Designing a minibinder against FliW

The starting design is an 80-residue minibinder that lies against the flagellar assembly factor FliW from Actinomycetes. All structures and outcomes here are computed predictions, with no experiment behind them.

Target sequence: MVAMPAIPAIELVQPLPGFPDRRQFALVQLDEDGVLCQLQSLEDPELRFLVMSPVPFFPDYAPEVADDVVEDLRITSPDDVVVLLVLNAGESLATTTANLMAPVVVNTSTLRARQVILDDPALPLAAPLVA

Starting design: HNYGNFKGMTEEEIEELIEEIIEIIRKILKETGLAEPFRKMAERIQAGITGLGEDDPIKAELLPDGRLRVYNKYTYRRLQ

The binder's first helix covers a hydrophobic patch that includes target Leu36, Phe57 and Leu93, and its second helix meets target Asp33, Val35 and Thr108. Its second strand forms backbone hydrogen bonds with target Pro63 and Val65. Mutated residues always belong to the binder, and each step builds on the running best, initially this design.

1. In the second helix, Phe38 touches target Asp33, Val35, Ser53, Val55 and Pro56, while Ala42 grazes the target. Is p.Phe38Met + p.Ala42Lys predicted to bind worse than the running best? No, it is about equivalent, and is not kept. Met38 retains only the valines, while Lys42 meets target Gln29 and Gly34 and hydrogen-bonds to the Glu32 backbone. Gains and losses may cancel.

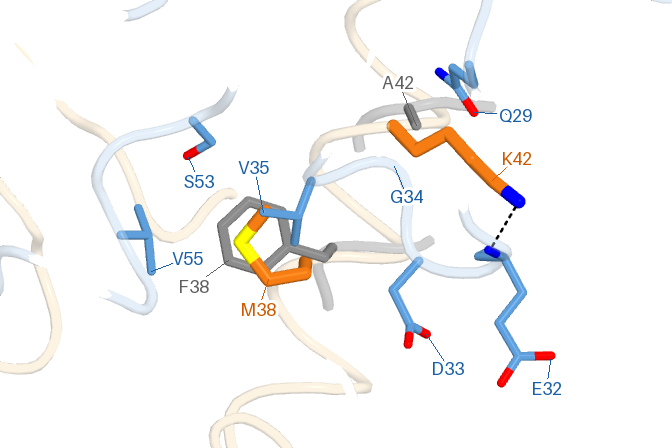
p.Phe38Met + p.Ala42Lys near target Gln29, Glu32 and Val35, with old side chains gray, new ones orange and target residues blue. Only one of the repeated predictions is pictured each time, with dashes for its possible hydrogen bonds; the text follows the consensus of the predictions, so the two can differ.

2. Loop residue Met9 brushes target Ala89, and first-helix Ile25 rests on target Val35, Leu36, Met52 and Phe57. How does p.Met9Ile + p.Ile25Arg compare with the running best in predicted affinity? It falls short. Ile9 settles against Ala89, and Arg25 forms salt bridges with target Asp31 and Asp33 but leaves Leu36 and Met52. Charge pairs probably cannot replace that hydrophobic fit.

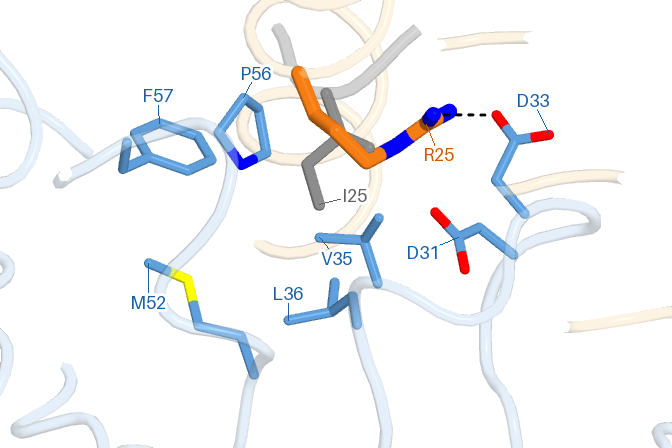
p.Ile25Arg among target Asp31, Asp33, Leu36 and Met52.

3. Second-helix Ile45 touches target Ile7 and Thr108, while first-strand Leu62 has no lasting partner. Does p.Ile45Phe + p.Leu62Arg make a weaker binder? No, a stronger one is predicted, and it becomes the running best. Phe45 spans target Pro8, Leu27, Thr108 and Leu111, and Arg62 forms a salt bridge with target Asp67. The ring's broader hydrophobic coverage, the charge pair or both could be responsible.

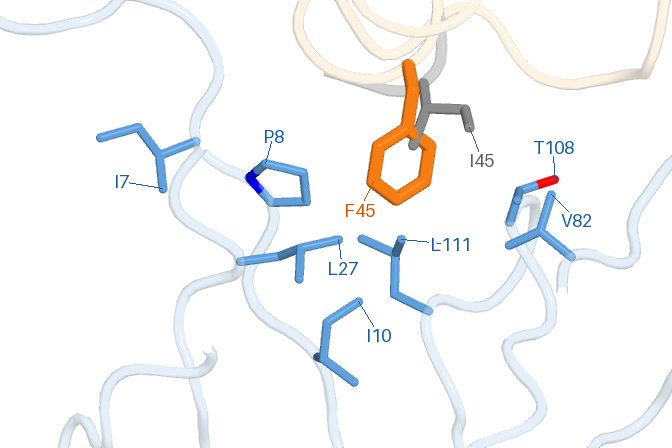
p.Ile45Phe beside target Pro8, Leu27, Thr108 and Leu111.

4. Loop residue Asn2 skims target Glu46 and Arg48, and third-helix Leu79 touches target Asp60. Could you tell me whether p.Asn2Glu + p.Leu79Asn improves affinity? No, predicted affinity is roughly steady, and the pair is set aside. Neither new residue holds a contact, suggesting that these positions near the chain ends contribute little.

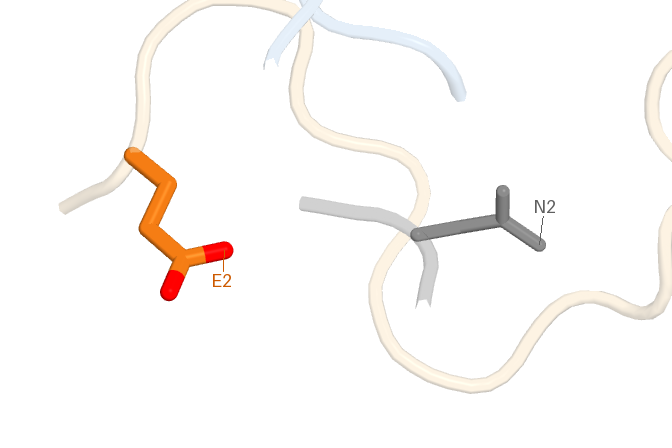
p.Asn2Glu, with the old binder laid onto the new pose and no target residue close enough to draw.

5. Loop residue Phe6 lies against target Arg48, Leu50 and Ala89, and Leu79 against target Asp60. Does p.Phe6Leu + p.Leu79Phe strengthen binding? No, modelled binding stays about the same, and the running best stands. Leu6 keeps only Leu50, and Phe79 finds no stable partner. The ring at position 6 seems dispensable.

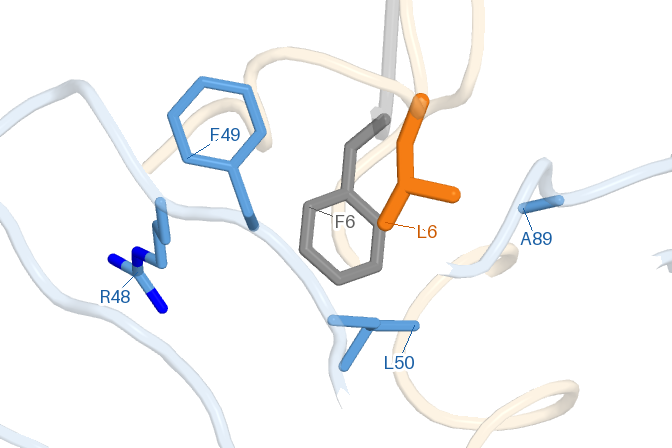
p.Phe6Leu near target Arg48, Leu50 and Ala89.

6. On the second strand, Tyr71 touches target Ala62, while Asn72 touches target Val55 and hydrogen-bonds to its backbone. Is p.Tyr71Met + p.Asn72Ser worse at binding? No, it is predicted to be far better, and becomes the running best. Met71 keeps Ala62. Ser72 stays against Val55 but bonds to the backbone of target Pro59, and binder Arg78 gains a salt bridge with target Asp60. Serine's small size may suit this target loop, though neither mutation is tested alone.

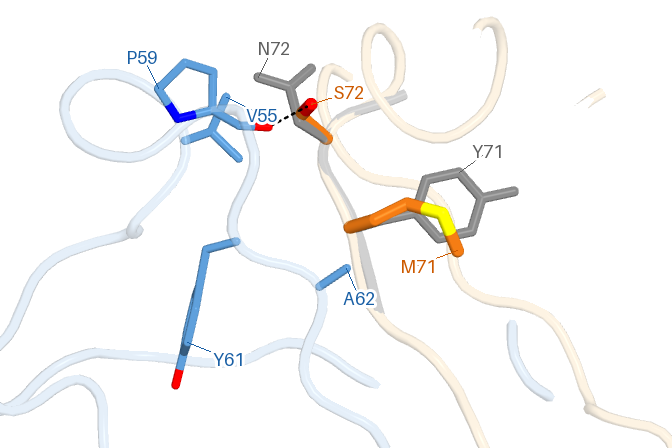
p.Tyr71Met + p.Asn72Ser beside target Val55, Pro59 and Ala62.

7. First-helix Leu29 touches target Asp33, Val35 and Pro56. Second-strand Val70 meets target Val81 and Val83 and pairs with the Pro63 backbone. How does p.Leu29Lys + p.Val70Gly compare in predicted affinity? It falls far short of the running best. Lys29 keeps only Asp33, now with a salt bridge, Gly70 disengages, and the binder shifts. Both mutations remove hydrophobic contact, and flexible glycine probably loosens the strand.

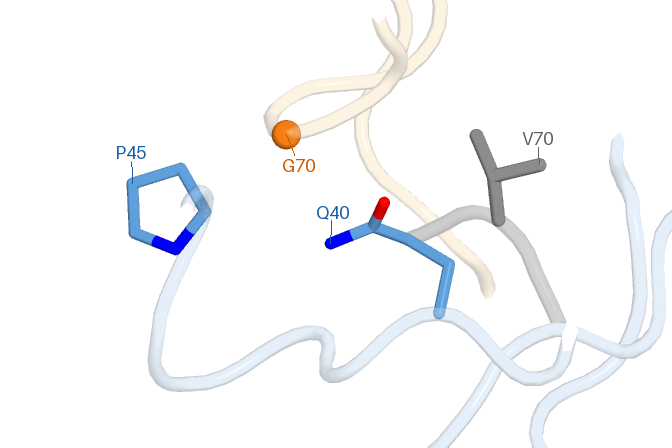
p.Val70Gly with target Gln40 and Pro45, the old binder laid onto the new pose.

8. Second-helix Arg39 holds target Asp33 by a salt bridge and a backbone hydrogen bond, while Ser72 bonds to target Pro59. Does p.Arg39Thr + p.Ser72Ile make a weaker binder? Yes, a much weaker one is predicted. Thr39 offers Asp33 only a hydrogen bond, and Ile72 touches target Val55 and Pro59 without bonding. Lost polar interactions at either site could explain the drop.

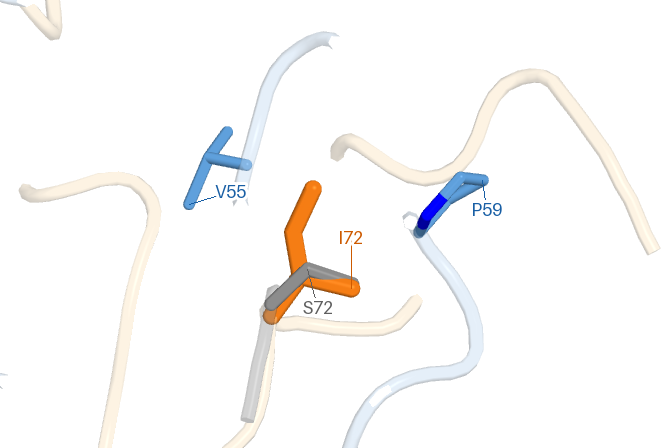
p.Ser72Ile beside target Val55 and Pro59.

9. Asn2 now has no lasting contact, and Phe38 still spans the target loops around Val35 and Val55. Could you tell me whether p.Asn2Ser + p.Phe38Met improves affinity? No, computed affinity is about level, and neither is kept. Ser2 skims target Glu46 and Arg48, while Met38 holds only Val35. As in step 1, Phe38 seems less important than its broad contacts suggest.

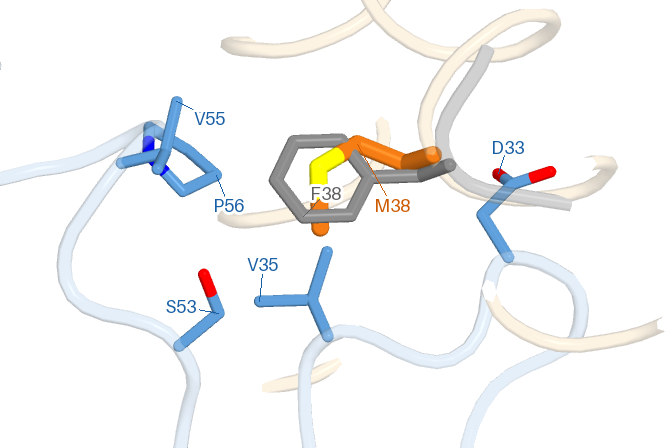
p.Phe38Met among target Asp33, Val35, Val55 and Pro56.

10. Phe45 covers target Pro8, Leu27, Thr108 and Leu111, while Arg62 now only brushes the target around Asp67 and Pro78. Does p.Phe45Tyr + p.Arg62Val strengthen binding? No, predicted binding gets weaker. Tyr45 retains only Leu27, and Val62 rests on Pro78. The hydroxyl may fit this largely nonpolar patch poorly, although losing arginine could also matter.

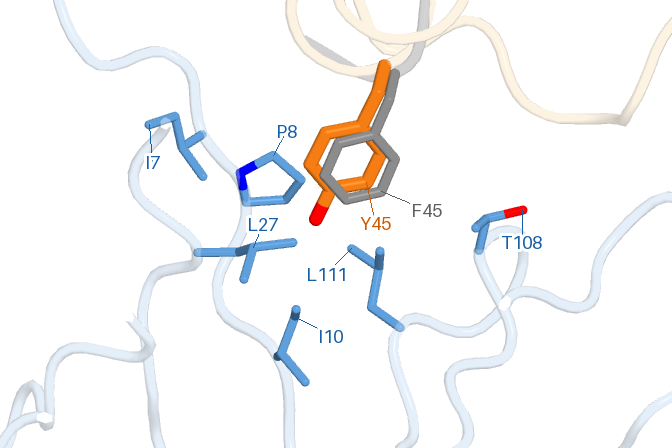
p.Phe45Tyr beside target Pro8, Leu27 and Leu111.

11. Loop residue Gly51 grazes target Asp79, Asp80 and Thr108. Second-strand Arg69 touches target Ala62 and forms a salt bridge with Glu64. Is p.Gly51Lys + p.Arg69Asn predicted to bind worse? Yes, far worse. Lys51 pairs with Asp80, but Asn69 meets Glu64 without a salt bridge, and binder Phe45 loses its hydrophobic partners. The missing charge or a disturbed loop may be the cause.

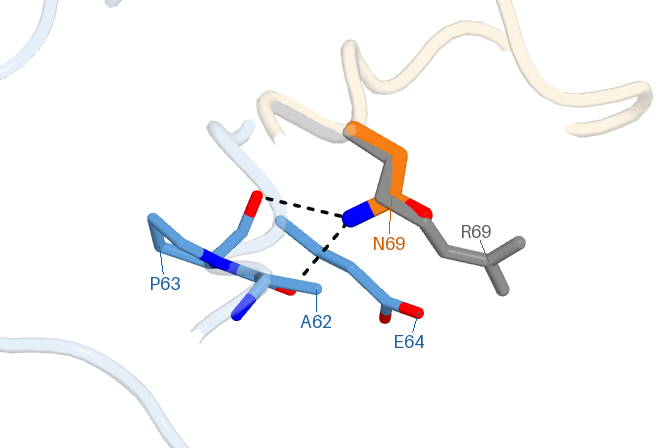
p.Arg69Asn near target Ala62, Pro63 and Glu64.

12. In the first helix, Ile24 touches target Phe57 and Leu93, and Arg26 forms a salt bridge with target Glu32. How does p.Ile24Met + p.Arg26Tyr compare in predicted affinity? It closely matches the running best, without replacing it. Met24 keeps both partners, while Tyr26 holds none, so that salt bridge appears expendable.

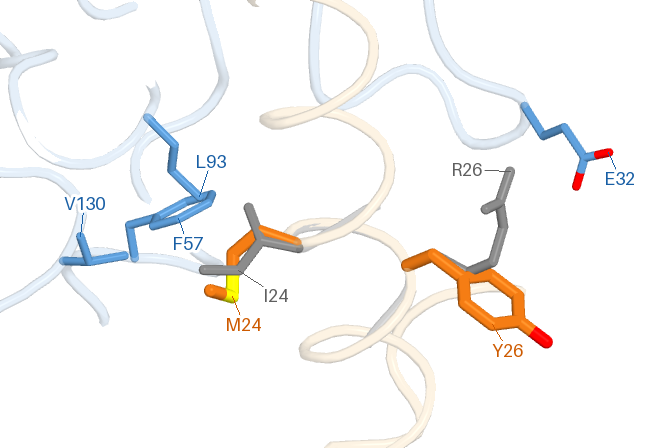
p.Ile24Met + p.Arg26Tyr with target Glu32, Phe57 and Leu93.

13. Gly51 lies near target Asp79 and Asp80, and Ser72 bonds to target Pro59. Does p.Gly51Tyr + p.Ser72Met make a weaker binder? Yes, far weaker in the prediction. Tyr51 hardly engages. Met72 touches target Pro54, Val55, Pro59 and Tyr61, but the hydrogen bond disappears, as does binder Arg78's salt bridge. Bulk at either position may strain the fit.

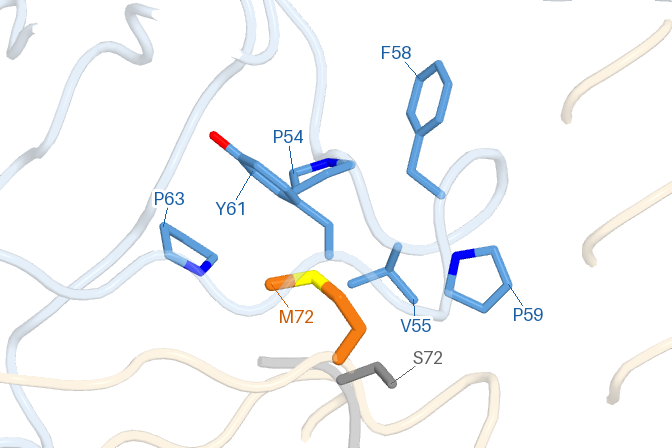
p.Ser72Met among target Pro54, Val55, Pro59 and Tyr61.

14. First-helix Leu17 rests on target Ala89, Ser92 and Leu93, while Ser72 engages target Val55 and Pro59. Could you tell me whether p.Leu17Thr + p.Ser72Asn improves affinity? No, predicted affinity drops. Thr17 keeps Ser92 and bonds to the backbone of target Glu91, while Asn72 preserves the Pro59 hydrogen bond. Leucine's lost hydrophobic contacts or asparagine's extra size may be the cost.

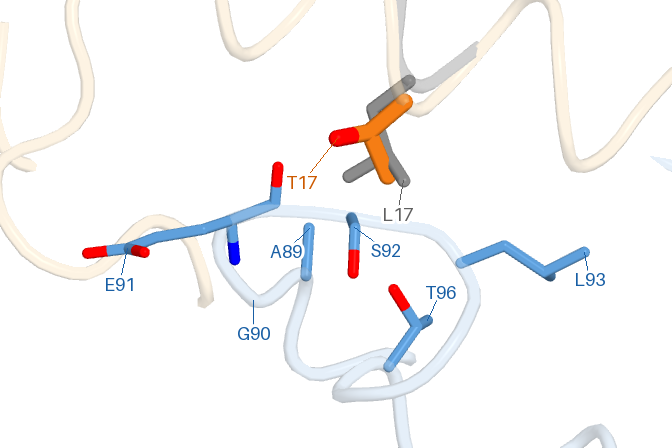
p.Leu17Thr beside target Ala89, Glu91, Ser92 and Leu93.

15. Leu29 touches target Asp33, Val35 and Pro56, and second-helix Gln46 skims target Pro8 and Gln29. Does p.Leu29Ile + p.Gln46Asp strengthen binding? No, modelled binding gets much weaker. Ile29 loses Asp33, Asp46 scarcely reaches the target, binder Arg39 loses its backbone bond to Asp33, and binder Phe45 leaves target Leu27. Added negative charge near an acidic target may hurt, but the contacts do not fully explain so large a drop.

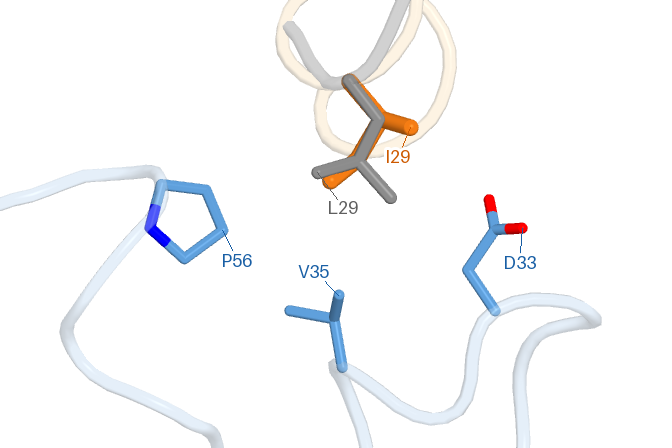
p.Leu29Ile near target Asp33, Val35 and Pro56.

16. In the first helix, Ile14 grazes target Arg48, and Ile24 touches target Phe57 and Leu93. Is p.Ile14His + p.Ile24Thr predicted to bind worse? No, it is roughly equivalent, and is not carried forward. His14 remains peripheral and Thr24 keeps both partners, which probably explains the tolerance.

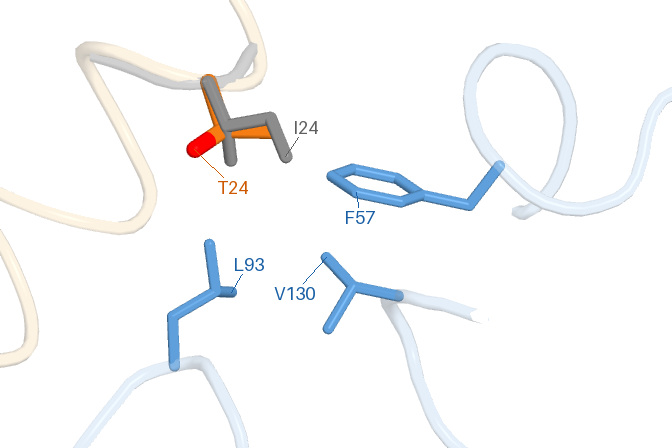
p.Ile24Thr beside target Phe57, Leu93 and Val130.

17. First-strand Ala60 touches target Pro78, and Ser72 bonds to target Pro59. How does p.Ala60Val + p.Ser72Arg compare in predicted affinity? It falls short of the running best. Val60 keeps Pro78, while Arg72 touches target Val55 and Pro59 without the hydrogen bond. Binder Thr75 and Arg78 lose their polar links to target Pro59 and Asp60, suggesting that the long side chain crowds this loop.

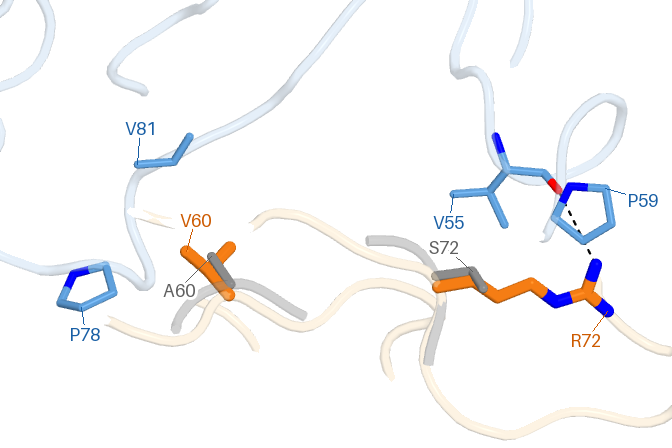
p.Ala60Val + p.Ser72Arg with target Val55, Pro59 and Pro78.

The overall best is the design from step 6, carrying p.Ile45Phe + p.Leu62Arg + p.Tyr71Met + p.Asn72Ser. It is predicted to bind far better than the start, with a confidently modelled interface.

Final design: HNYGNFKGMTEEEIEELIEEIIEIIRKILKETGLAEPFRKMAERFQAGITGLGEDDPIKAERLPDGRLRVMSKYTYRRLQ

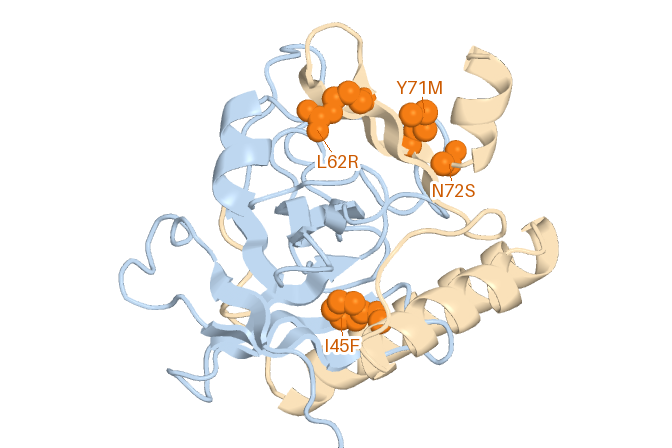
The final complex, with the target pale blue, the binder pale orange and side chains that differ from the start as orange spheres.

What does FliW want from a binder? The predictions favor hydrophobic side chains at binder positions 17, 25 and 29, phenylalanine at 45 against target Leu27 and Leu111, and valine at 70 in a strand paired with the target backbone. They favor arginines at 39 and 69 facing target Asp33 and Glu64, glycine at 51, and a small hydrogen-bond donor, serine, at 72 beside target Pro59. Met71 and Arg62 accompany the gains, but since all mutations come in pairs, each position's share is an inference.

Binder positions 2, 6, 14, 24, 26, 38, 42 and 79 appear to tolerate the changes tried. The predictions argue against trading hydrophobic contacts at 25 or 29 for salt bridges, placing glycine at 70, adding a hydroxyl at 45 or possibly an acid at 46, and enlarging residue 51 or 72, even when the larger side chain touches more of the target.